The target is a GRAM domain-containing protein from the Bacteroidota/Chlorobiota group.

Target sequence: MSSVPFDLPDINGGLTEIKGLIFLDDEFLVIEFETAFLGEFGKEQKTVKIEPAAISQIHLDQGFIRDIISIRPKKTDLLDAIPGSHLGELRLKVWRNRRPLAARLVRDVQATMNRA

Starting nanobody, numbered sequentially along its chain: EVQLQASGGGLVQAGGSLRLSCAASGRTLSDLTTAWFRQAPGKEREFVTAIKPFSGNTSYTDSVKGRFTISRDNAKNTVYLEMNSLKPEDTAVYYCATGEDEEVDDARKWFAYEYWGQGTQVTVSS

Modelled complex:
């Protein structure tokens, strides 16, 4: 099983770090992440599962150093457990060297959305 | 694409031994950090041990030091976890995972690993 490592480095002025894995299993787009203050304190692991049928849009925005996996669910409350969502959009930062993994994930989710 | 196949789990009495295998295809494990993680029902995934590429340097969580040994057989492209003196608290699903050496700054961080095996159940009865 392959997964895409991501981070959200700009939470709480950079003092709170969100790092995790995003992957597609047989039923869900799964987002597993860890929150930590200053990278070390108050560590918590959380999992959010989103049915592909509940996603309105997913795409990969390619950048020079960082790519962004952008996810818009049909109902914005599906993102409530994930810090850093804004205006119904979740933007996961991915290093460019993992672009093939990120691109494959996005294609697979889009294909699954279309079957539902 | 890296595919990982974890095997060797089972039911064993306390004090017993098991050897887990993580066989890889698509990439050579001598170029990757390989780790074992475990997850018991109702608990968070925890780091067990890792082996670095090239150097073969190993690390272990404190609760398994002296009882568990990680090793790599480059000819078989397989990483092993030898588990001795097993305790009921070792009961969990064991997962192997790999990641690029430069991306895995801290081998204990599960979110740095790109590829995961399906897991193998280890059950230690008292």
């Amino acid at each position: 099983m392959s997964s895409v490592p991501f981070d959200l480095p700009d939470i709480n002025g950079g003092l709170t770090e969100i790092k995790g894995l995003i992957f597609l299993d047989d039923e869900f787009l799964v987002i597993e992440f860890e929150t930590a203050f200053l990278g070390e304190f108050g560590k918590e692991q959380k999992t959010v599962k989103i049915e592909p049928a509940a996603i309105s849009q997913i795409h990969l925005d390619q950048g020079f150093i960082r790519d962004i996996i952008s996810i818009r669910p049909k109902k914005t409350d599906l993102l409530d457990a994930i810090p850093g969502s804004h205006l119904g959009e979740l933007r996961l930062k991915v290093w460019r060297n993992r672009r093939p993994l990120a691109a494959r994930l996005v294609r697979d989710v889009q294909a699954t959305m279309n079957r539902a | 694409e890296v595919q990982l196949q974890a095997s060797g789990g089972g039911l064993v009495q306390a004090g017993g031994s098991l050897r887990l295998s993580c066989a890889a295809s698509g990439r050579t494990l001598s170029d990757l950090t390989t780790a074992w993680f475990r997850q018991a029902p109702g608990k968070e995934r925890e780091f067990v041990t890792a082996i670095k590429p090239f150097s073969g340097n190993t690390s272990y969580t404190d609760s398994v030091k002296g009882r568990f040994t990680i090793s790599r057989d480059n000819a078989k492209n397989t990483v092993y976890l030898e588990m001795n003196s097993l305790k009921p608290e070792d009961t969990a699903v064991y997962y192997c995972a790999t990641g690029e050496d430069e991306e895995v700054d801290d081998a204990r961080k599960w979110f740095a690993y790109e590829y995961w095996g399906q897991g193998t159940q280890v059950t230690v009865s008292s």

All structures and binding changes here are computed predictions, not laboratory measurements.

## Trial 1: Positions 111 and 115

The binder takes tyrosine in place of Phe111, which lies against target Lys19, Gly20 and Glu34, and lysine in place of Tyr115, which touches target Ser2 and Leu101. The pair is expected to reduce affinity relative to the starting design, our template. Tyr111 keeps the same neighbours, while Lys115 hydrogen-bonds to Ser2 but leaves Leu101. Hydrogen bonds to target Ser3 are also lost, which may contribute.

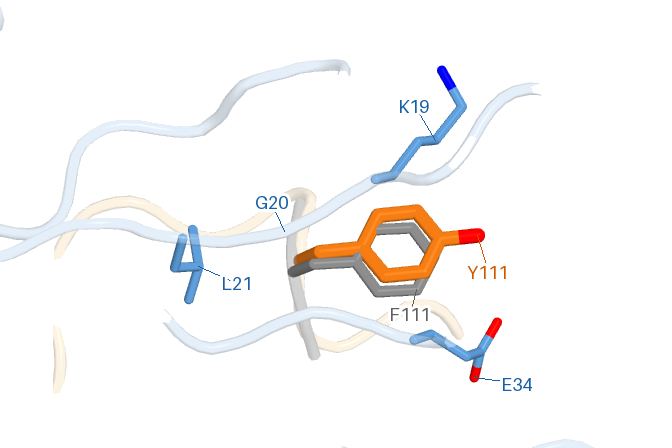
Tyrosine in place of Phe111 by target Lys19, Gly20, Leu21 and Glu34, with the old side chain gray, the new orange and the target blue. These views use one predicted model apiece and draw its polar contacts as dashes; the text follows the consensus of the predictions, so the two can differ.

## Trial 2: Positions 111 and 112

Histidine goes in place of Phe111, against the target's Lys19, Gly20 and Glu34, and leucine in place of Ala112, which grazes target Arg98. This variant comes out behind in the prediction. Leu112 gains a backbone hydrogen bond to Arg98, but His111 loses Glu34, suggesting that a smaller, more polar ring covers these strands less well.

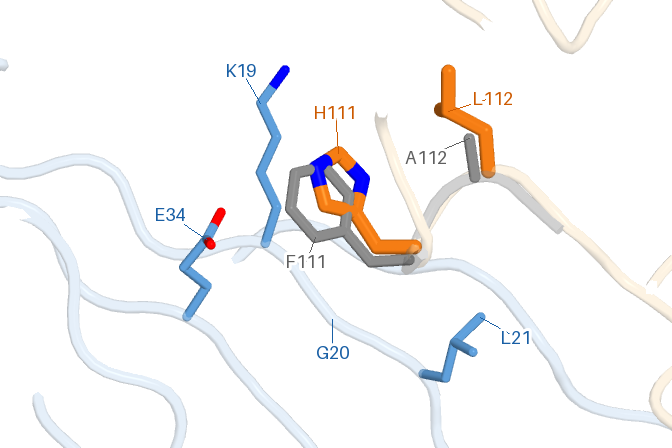
Histidine in place of Phe111 and leucine in place of Ala112, with target Lys19, Gly20 and Glu34.

## Trial 3: Positions 113 and 114

Next come asparagine in place of Tyr113 and tyrosine in place of Glu114. Both original residues hydrogen-bond to target Ser3 through their backbones, and Glu114 also touches target Pro5 and Leu101 and forms a salt bridge with Arg98. The result is expected to be a much weaker binder. It cannot be placed reliably on the target, perhaps because the charge pair is gone.

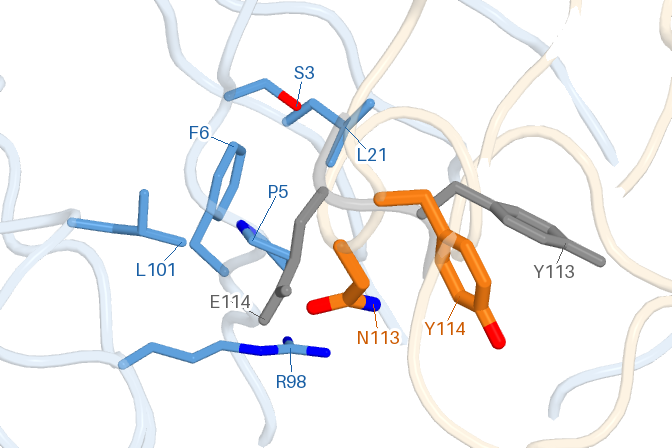
Tyrosine in place of Glu114 and asparagine in place of Tyr113, overlaid on the template's pose near target Ser3 and Arg98.

## Trial 4: Two aromatic rings

The binder receives asparagine in place of Phe111, on the target strands around Gly20, and histidine in place of Tyr115, beside target Ser2 and Leu101. These mutations are expected to hurt greatly. No dependable complex emerges, plausibly because both reduce the nonpolar surface available for burial.

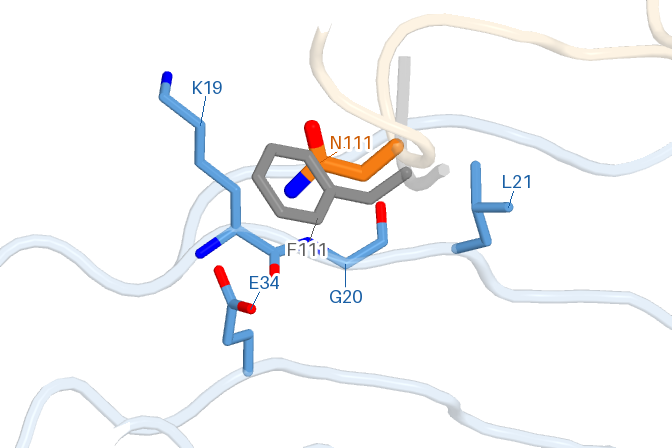
Asparagine in place of Phe111, beside target Lys19, Gly20 and Glu34.

## Trial 5: Positions 103 and 113

Aspartate in place of Glu103 shortens a residue that hydrogen-bonds to target Asn97 and touches Arg98. It comes with lysine in place of Tyr113, whose backbone bonds to target Ser3. The variant falls far behind in the prediction. Its placement is uncertain, so contacts cannot tell us why.

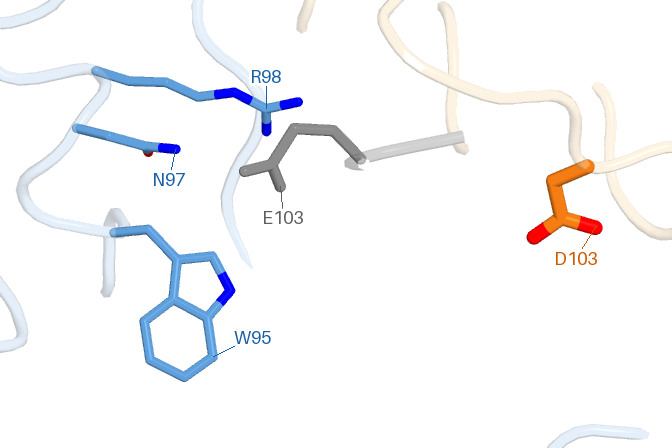
Aspartate in place of Glu103, overlaid on the template's pose near target Trp95, Asn97 and Arg98.

## Trial 6: Positions 53 and 99

This trial puts glycine in place of Pro53 in CDR2 and serine in place of Gly99 in CDR3. Neither original residue contacts the target steadily. Together the mutations are expected to enhance affinity, and the variant becomes the template. Ser99 brushes target Arg98, binder Lys109 gains a salt bridge with target Glu34, and binder Phe111 reaches target Leu21. Altered backbone flexibility may let the loops settle differently.

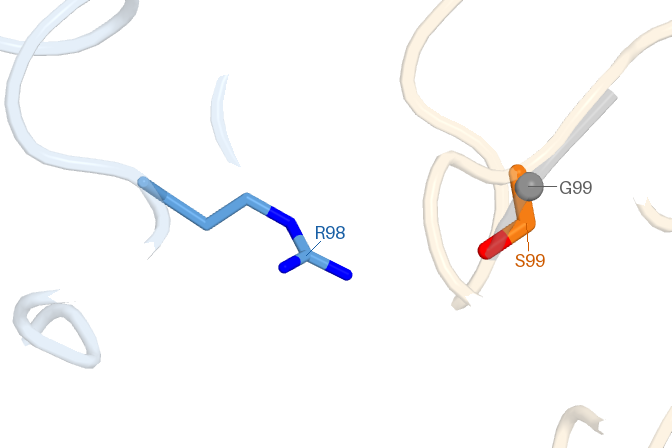
Serine in place of Gly99, near target Arg98.

## Trial 7: Positions 110 and 115

Tyrosine goes in place of Trp110, which spreads over target Gly20, Leu21, Glu32, Phe33 and Gln45, and asparagine in place of Tyr115, next to target Ser2 and Leu101. A far weaker binder is expected. There is no trustworthy arrangement to inspect, but tyrosine's single ring may cover too little of tryptophan's footprint.

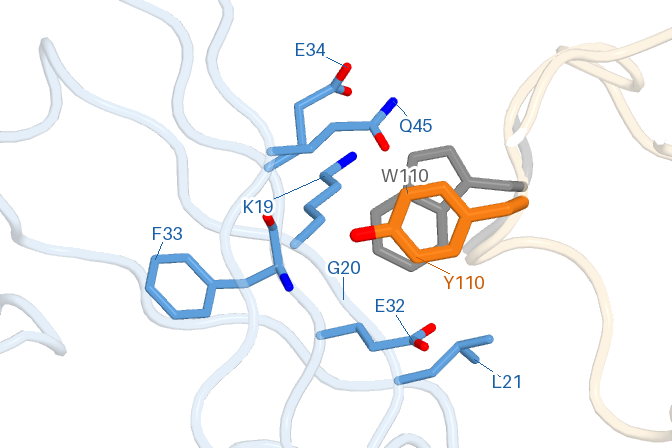
Tyrosine in place of Trp110, among target Gly20, Leu21, Glu32, Phe33 and Gln45.

## Trial 8: Positions 109 and 111

Binder Lys109 pairs with target Glu34 but sits near the like charge of target Lys43, while binder Phe111 covers target Lys19 to Leu21 and Glu34. Glutamine in place of Lys109, with glutamate in place of Phe111, is expected to reduce affinity sharply. The binding mode is unresolved. Possibly the new acid repels Glu34 just as its positive partner disappears.

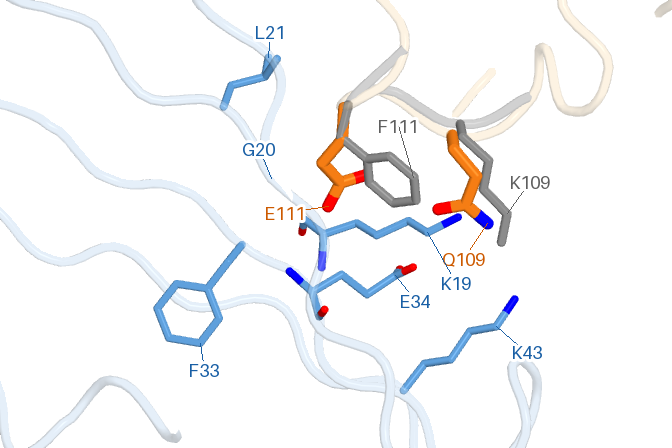
Glutamate in place of Phe111 and glutamine in place of Lys109, overlaid on the template's pose near target Glu34 and Lys43.

## Trial 9: Positions 100, 110, 111 and 114

The binder takes aspartate in place of Glu100, asparagine in place of Trp110, tyrosine in place of Phe111 and glutamine in place of Glu114. Glu100 skims target Arg98 and Leu101, the aromatics cover the strands, and Glu114 pairs with Arg98. The set comes out far behind in the prediction. No reliable fit is found, plausibly because the broad indole and the salt bridge go together.

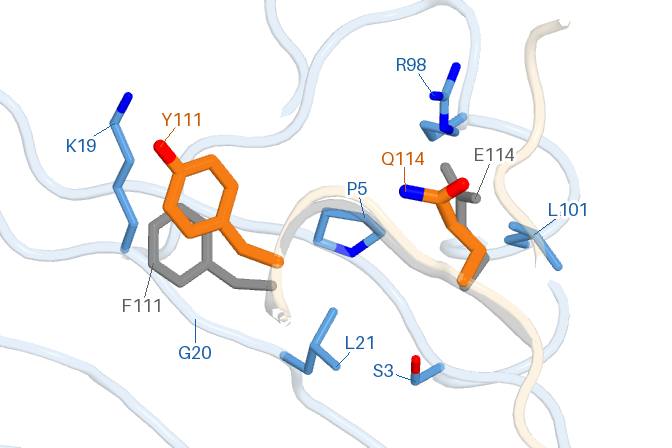
Glutamine in place of Glu114 and tyrosine in place of Phe111, overlaid on the template's pose near target Gly20 and Arg98.

## Trial 10: Positions 99, 111, 113 and 114

Here we have tyrosine in place of both Ser99 and Phe111, isoleucine in place of Tyr113 and methionine in place of Glu114. Between them, the originals touch the target's strands, Ser3, Pro5, Arg98 and Leu101. The combination is expected to hurt severely. New contacts cannot be assigned, though methionine, like the other replacements for Glu114, offers Arg98 no countercharge.

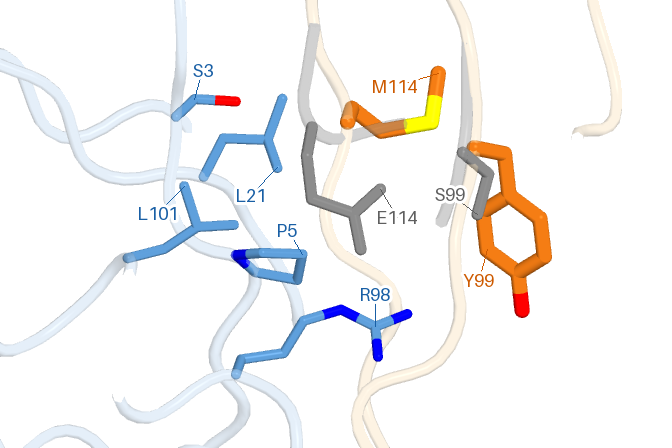
Methionine in place of Glu114 and tyrosine in place of Ser99, overlaid on the template's pose near target Pro5 and Arg98.

## Trial 11: Positions 100 and 115

Leucine goes in place of Glu100, at the edge of target Arg98 and Leu101, and phenylalanine in place of Tyr115, against target Ser2 and Leu101. This is expected to be a stronger binder, and it becomes the template. Phe115 keeps both neighbours, and Leu100 rests against Arg98. Leucine may suit the hydrocarbon stem of arginine, although neither mutation is tested alone.

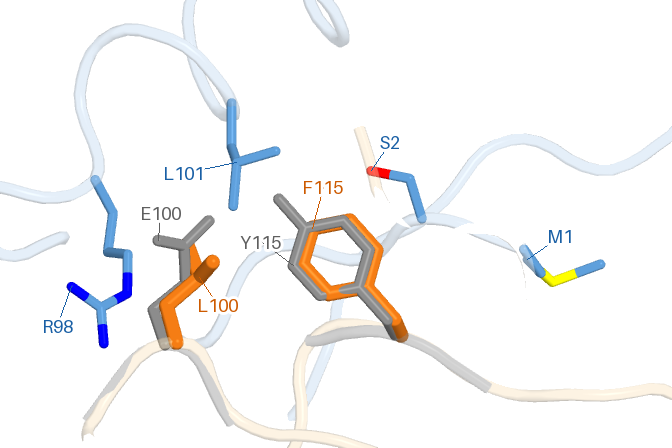
Phenylalanine in place of Tyr115 and leucine in place of Glu100, with target Ser2, Arg98 and Leu101.

## Trial 12: The CDR3 aromatics

The mutations are tyrosine in place of Trp110, leucine in place of Phe111, alanine in place of Tyr113 and aspartate in place of Phe115. The first two sites cover the target's strands, and the others meet its Ser2, Ser3 and Leu101. Affinity is expected to be greatly reduced. The complex is poorly defined, probably because so much aromatic surface is removed.

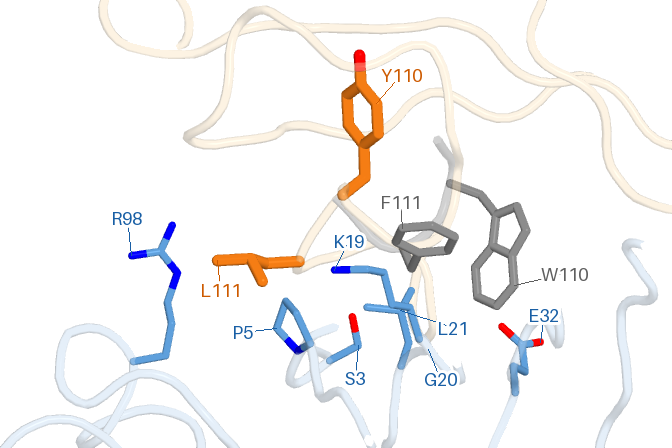
Tyrosine in place of Trp110 and leucine in place of Phe111, overlaid on the template's pose near target Gly20, Leu21 and Glu32.

## Trial 13: Two lysines

Glycine goes in place of both Lys52, which has no lasting target contact, and Lys109, which in this template lies near target Lys43 without the Glu34 salt bridge. The prediction puts the variant behind. Neither glycine holds a contact, binder Phe111 loses target Leu21, and binder Phe115 loses target Leu101. Looser loops may outweigh any relief from charge repulsion.

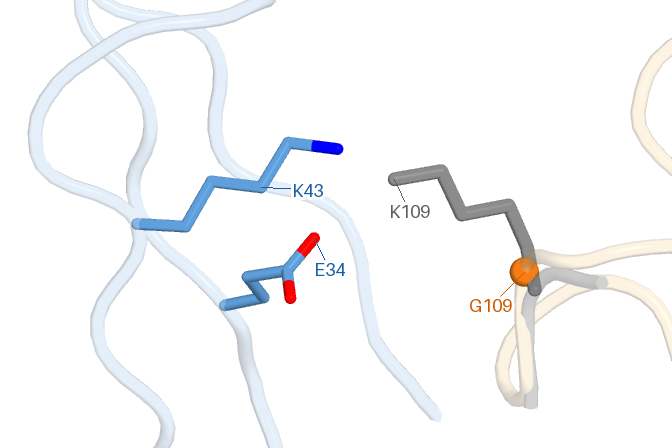
Glycine in place of Lys109, near target Glu34 and Lys43.

## Trial 14: Positions 99 and 111

The binder receives aspartate in place of Ser99, lightly touching target Arg98, and tyrosine in place of Phe111, over target Lys19 to Leu21 and Glu34. The pair is expected to hurt a great deal. Yet Tyr111 keeps those contacts, Asp99 forms a salt bridge with Arg98, and binder Asp101 hydrogen-bonds to target Asn97. Binder Leu100 loses Arg98, however, and that loss or the cost of burying polar groups may outweigh the new bonds.

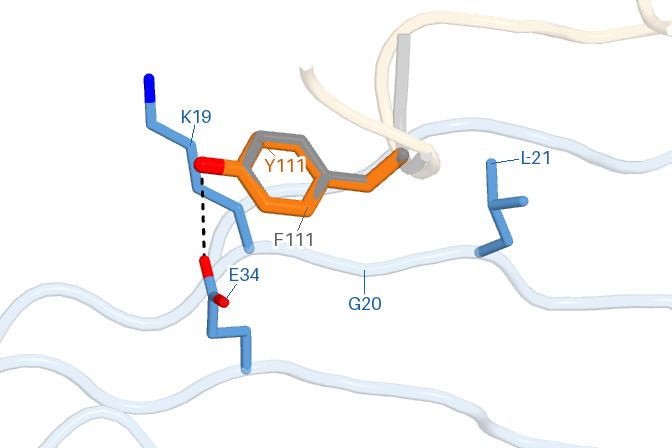
Tyrosine in place of Phe111, against target Lys19, Gly20, Leu21 and Glu34.

## Trial 15: Positions 52, 104, 108 and 115

Arginine in place of Lys52, leucine in place of Val104 and serine in place of Arg108 alter binder residues without steady target contacts. They come with tyrosine in place of Phe115, beside target Ser2 and Leu101. The variant comes out ahead in the prediction and becomes the template. The contacts do not explain this. The first three sites gain none, Tyr115 keeps only Ser2, binder Phe111 leaves target Leu21, and binder Asp101 loses a salt bridge with target Arg98.

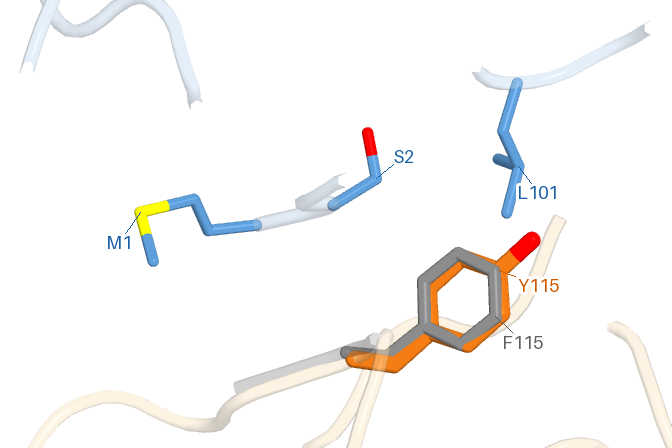
Tyrosine in place of Phe115, near target Met1, Ser2 and Leu101.

## Trial 16: Positions 100 and 111

Serine goes in place of Leu100, which leans on target Arg98, and histidine in place of Phe111, over target Lys19, Gly20 and Glu34. The design is expected to be a much weaker binder. Ser100 holds no contact and His111 again misses Glu34, so reduced packing at both sites is a likely cause.

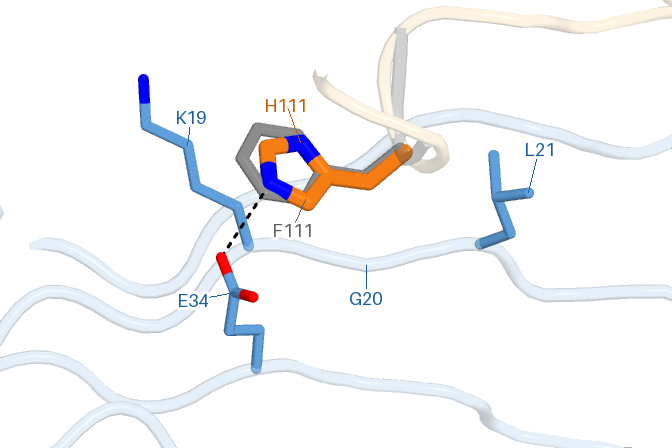
Histidine in place of Phe111, by target Lys19, Gly20 and Glu34.

## Trial 17: Positions 100 and 105

The binder takes valine in place of Leu100, against target Arg98, and serine in place of Asp105, which has no steady target partner. These mutations are expected to reduce affinity. Ser105 gains no contact, Val100 only grazes Arg98, and binder Glu114 loses its packing against that arginine while keeping the salt bridge. Valine may simply be too short.

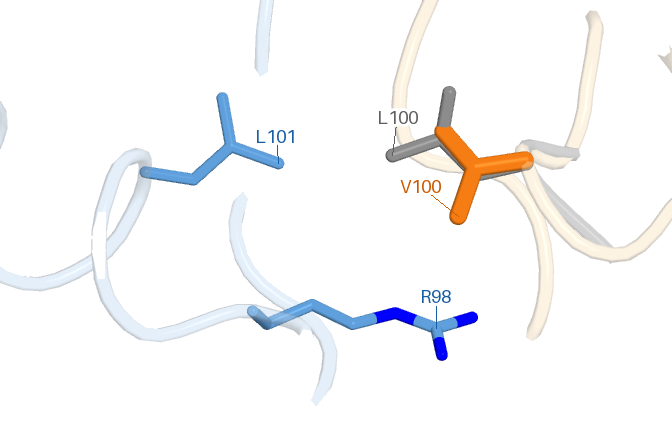
Valine in place of Leu100, near target Arg98 and Leu101.

## What the target wants

The best design is the template from trial 15, expected to be a far stronger binder than the start. It carries Arg52, Gly53, Ser99, Leu100, Leu104 and Ser108, with Tyr115 restored.

Final sequence: EVQLQASGGGLVQAGGSLRLSCAASGRTLSDLTTAWFRQAPGKEREFVTAIRGFSGNTSYTDSVKGRFTISRDNAKNTVYLEMNSLKPEDTAVYYCATSLDEELDDASKWFAYEYWGQGTQVTVSS

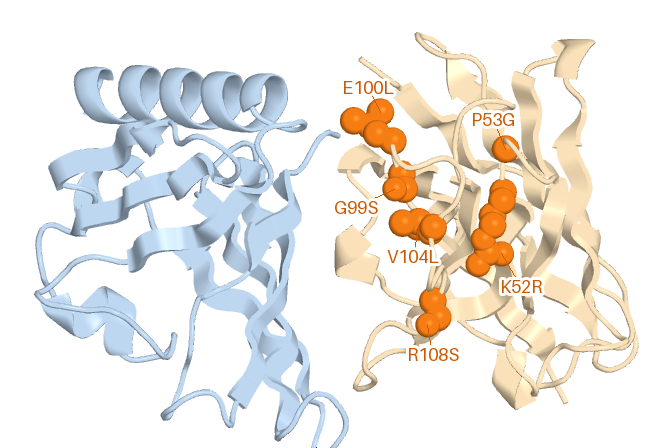
The final complex, with the target pale blue, the binder pale orange and side chains that differ from the start as orange spheres.

The predictions favor an aromatic pair, binder Trp110 and Phe111, over the target strands around Gly20, where the absence of a side chain probably leaves room for rings. At target Arg98 they favor an acid at binder position 114 and a nonpolar side chain with leucine's reach at 100. Position 115 accepts tyrosine or phenylalanine beside target Ser2.

The backbones of binder Tyr113, Glu114 and Trp116 hold the target's N-terminus in the model. Framework Glu1 and Arg45 pair with target Arg104 and Glu32, though no trial tests them.

The predictions argue against smaller or more polar residues at 110 and 111, losing the charge at 114, replacing Tyr113 or shortening Leu100, and an extra salt bridge is no guarantee of gain. Since every trial combines mutations, each of these preferences remains an inference.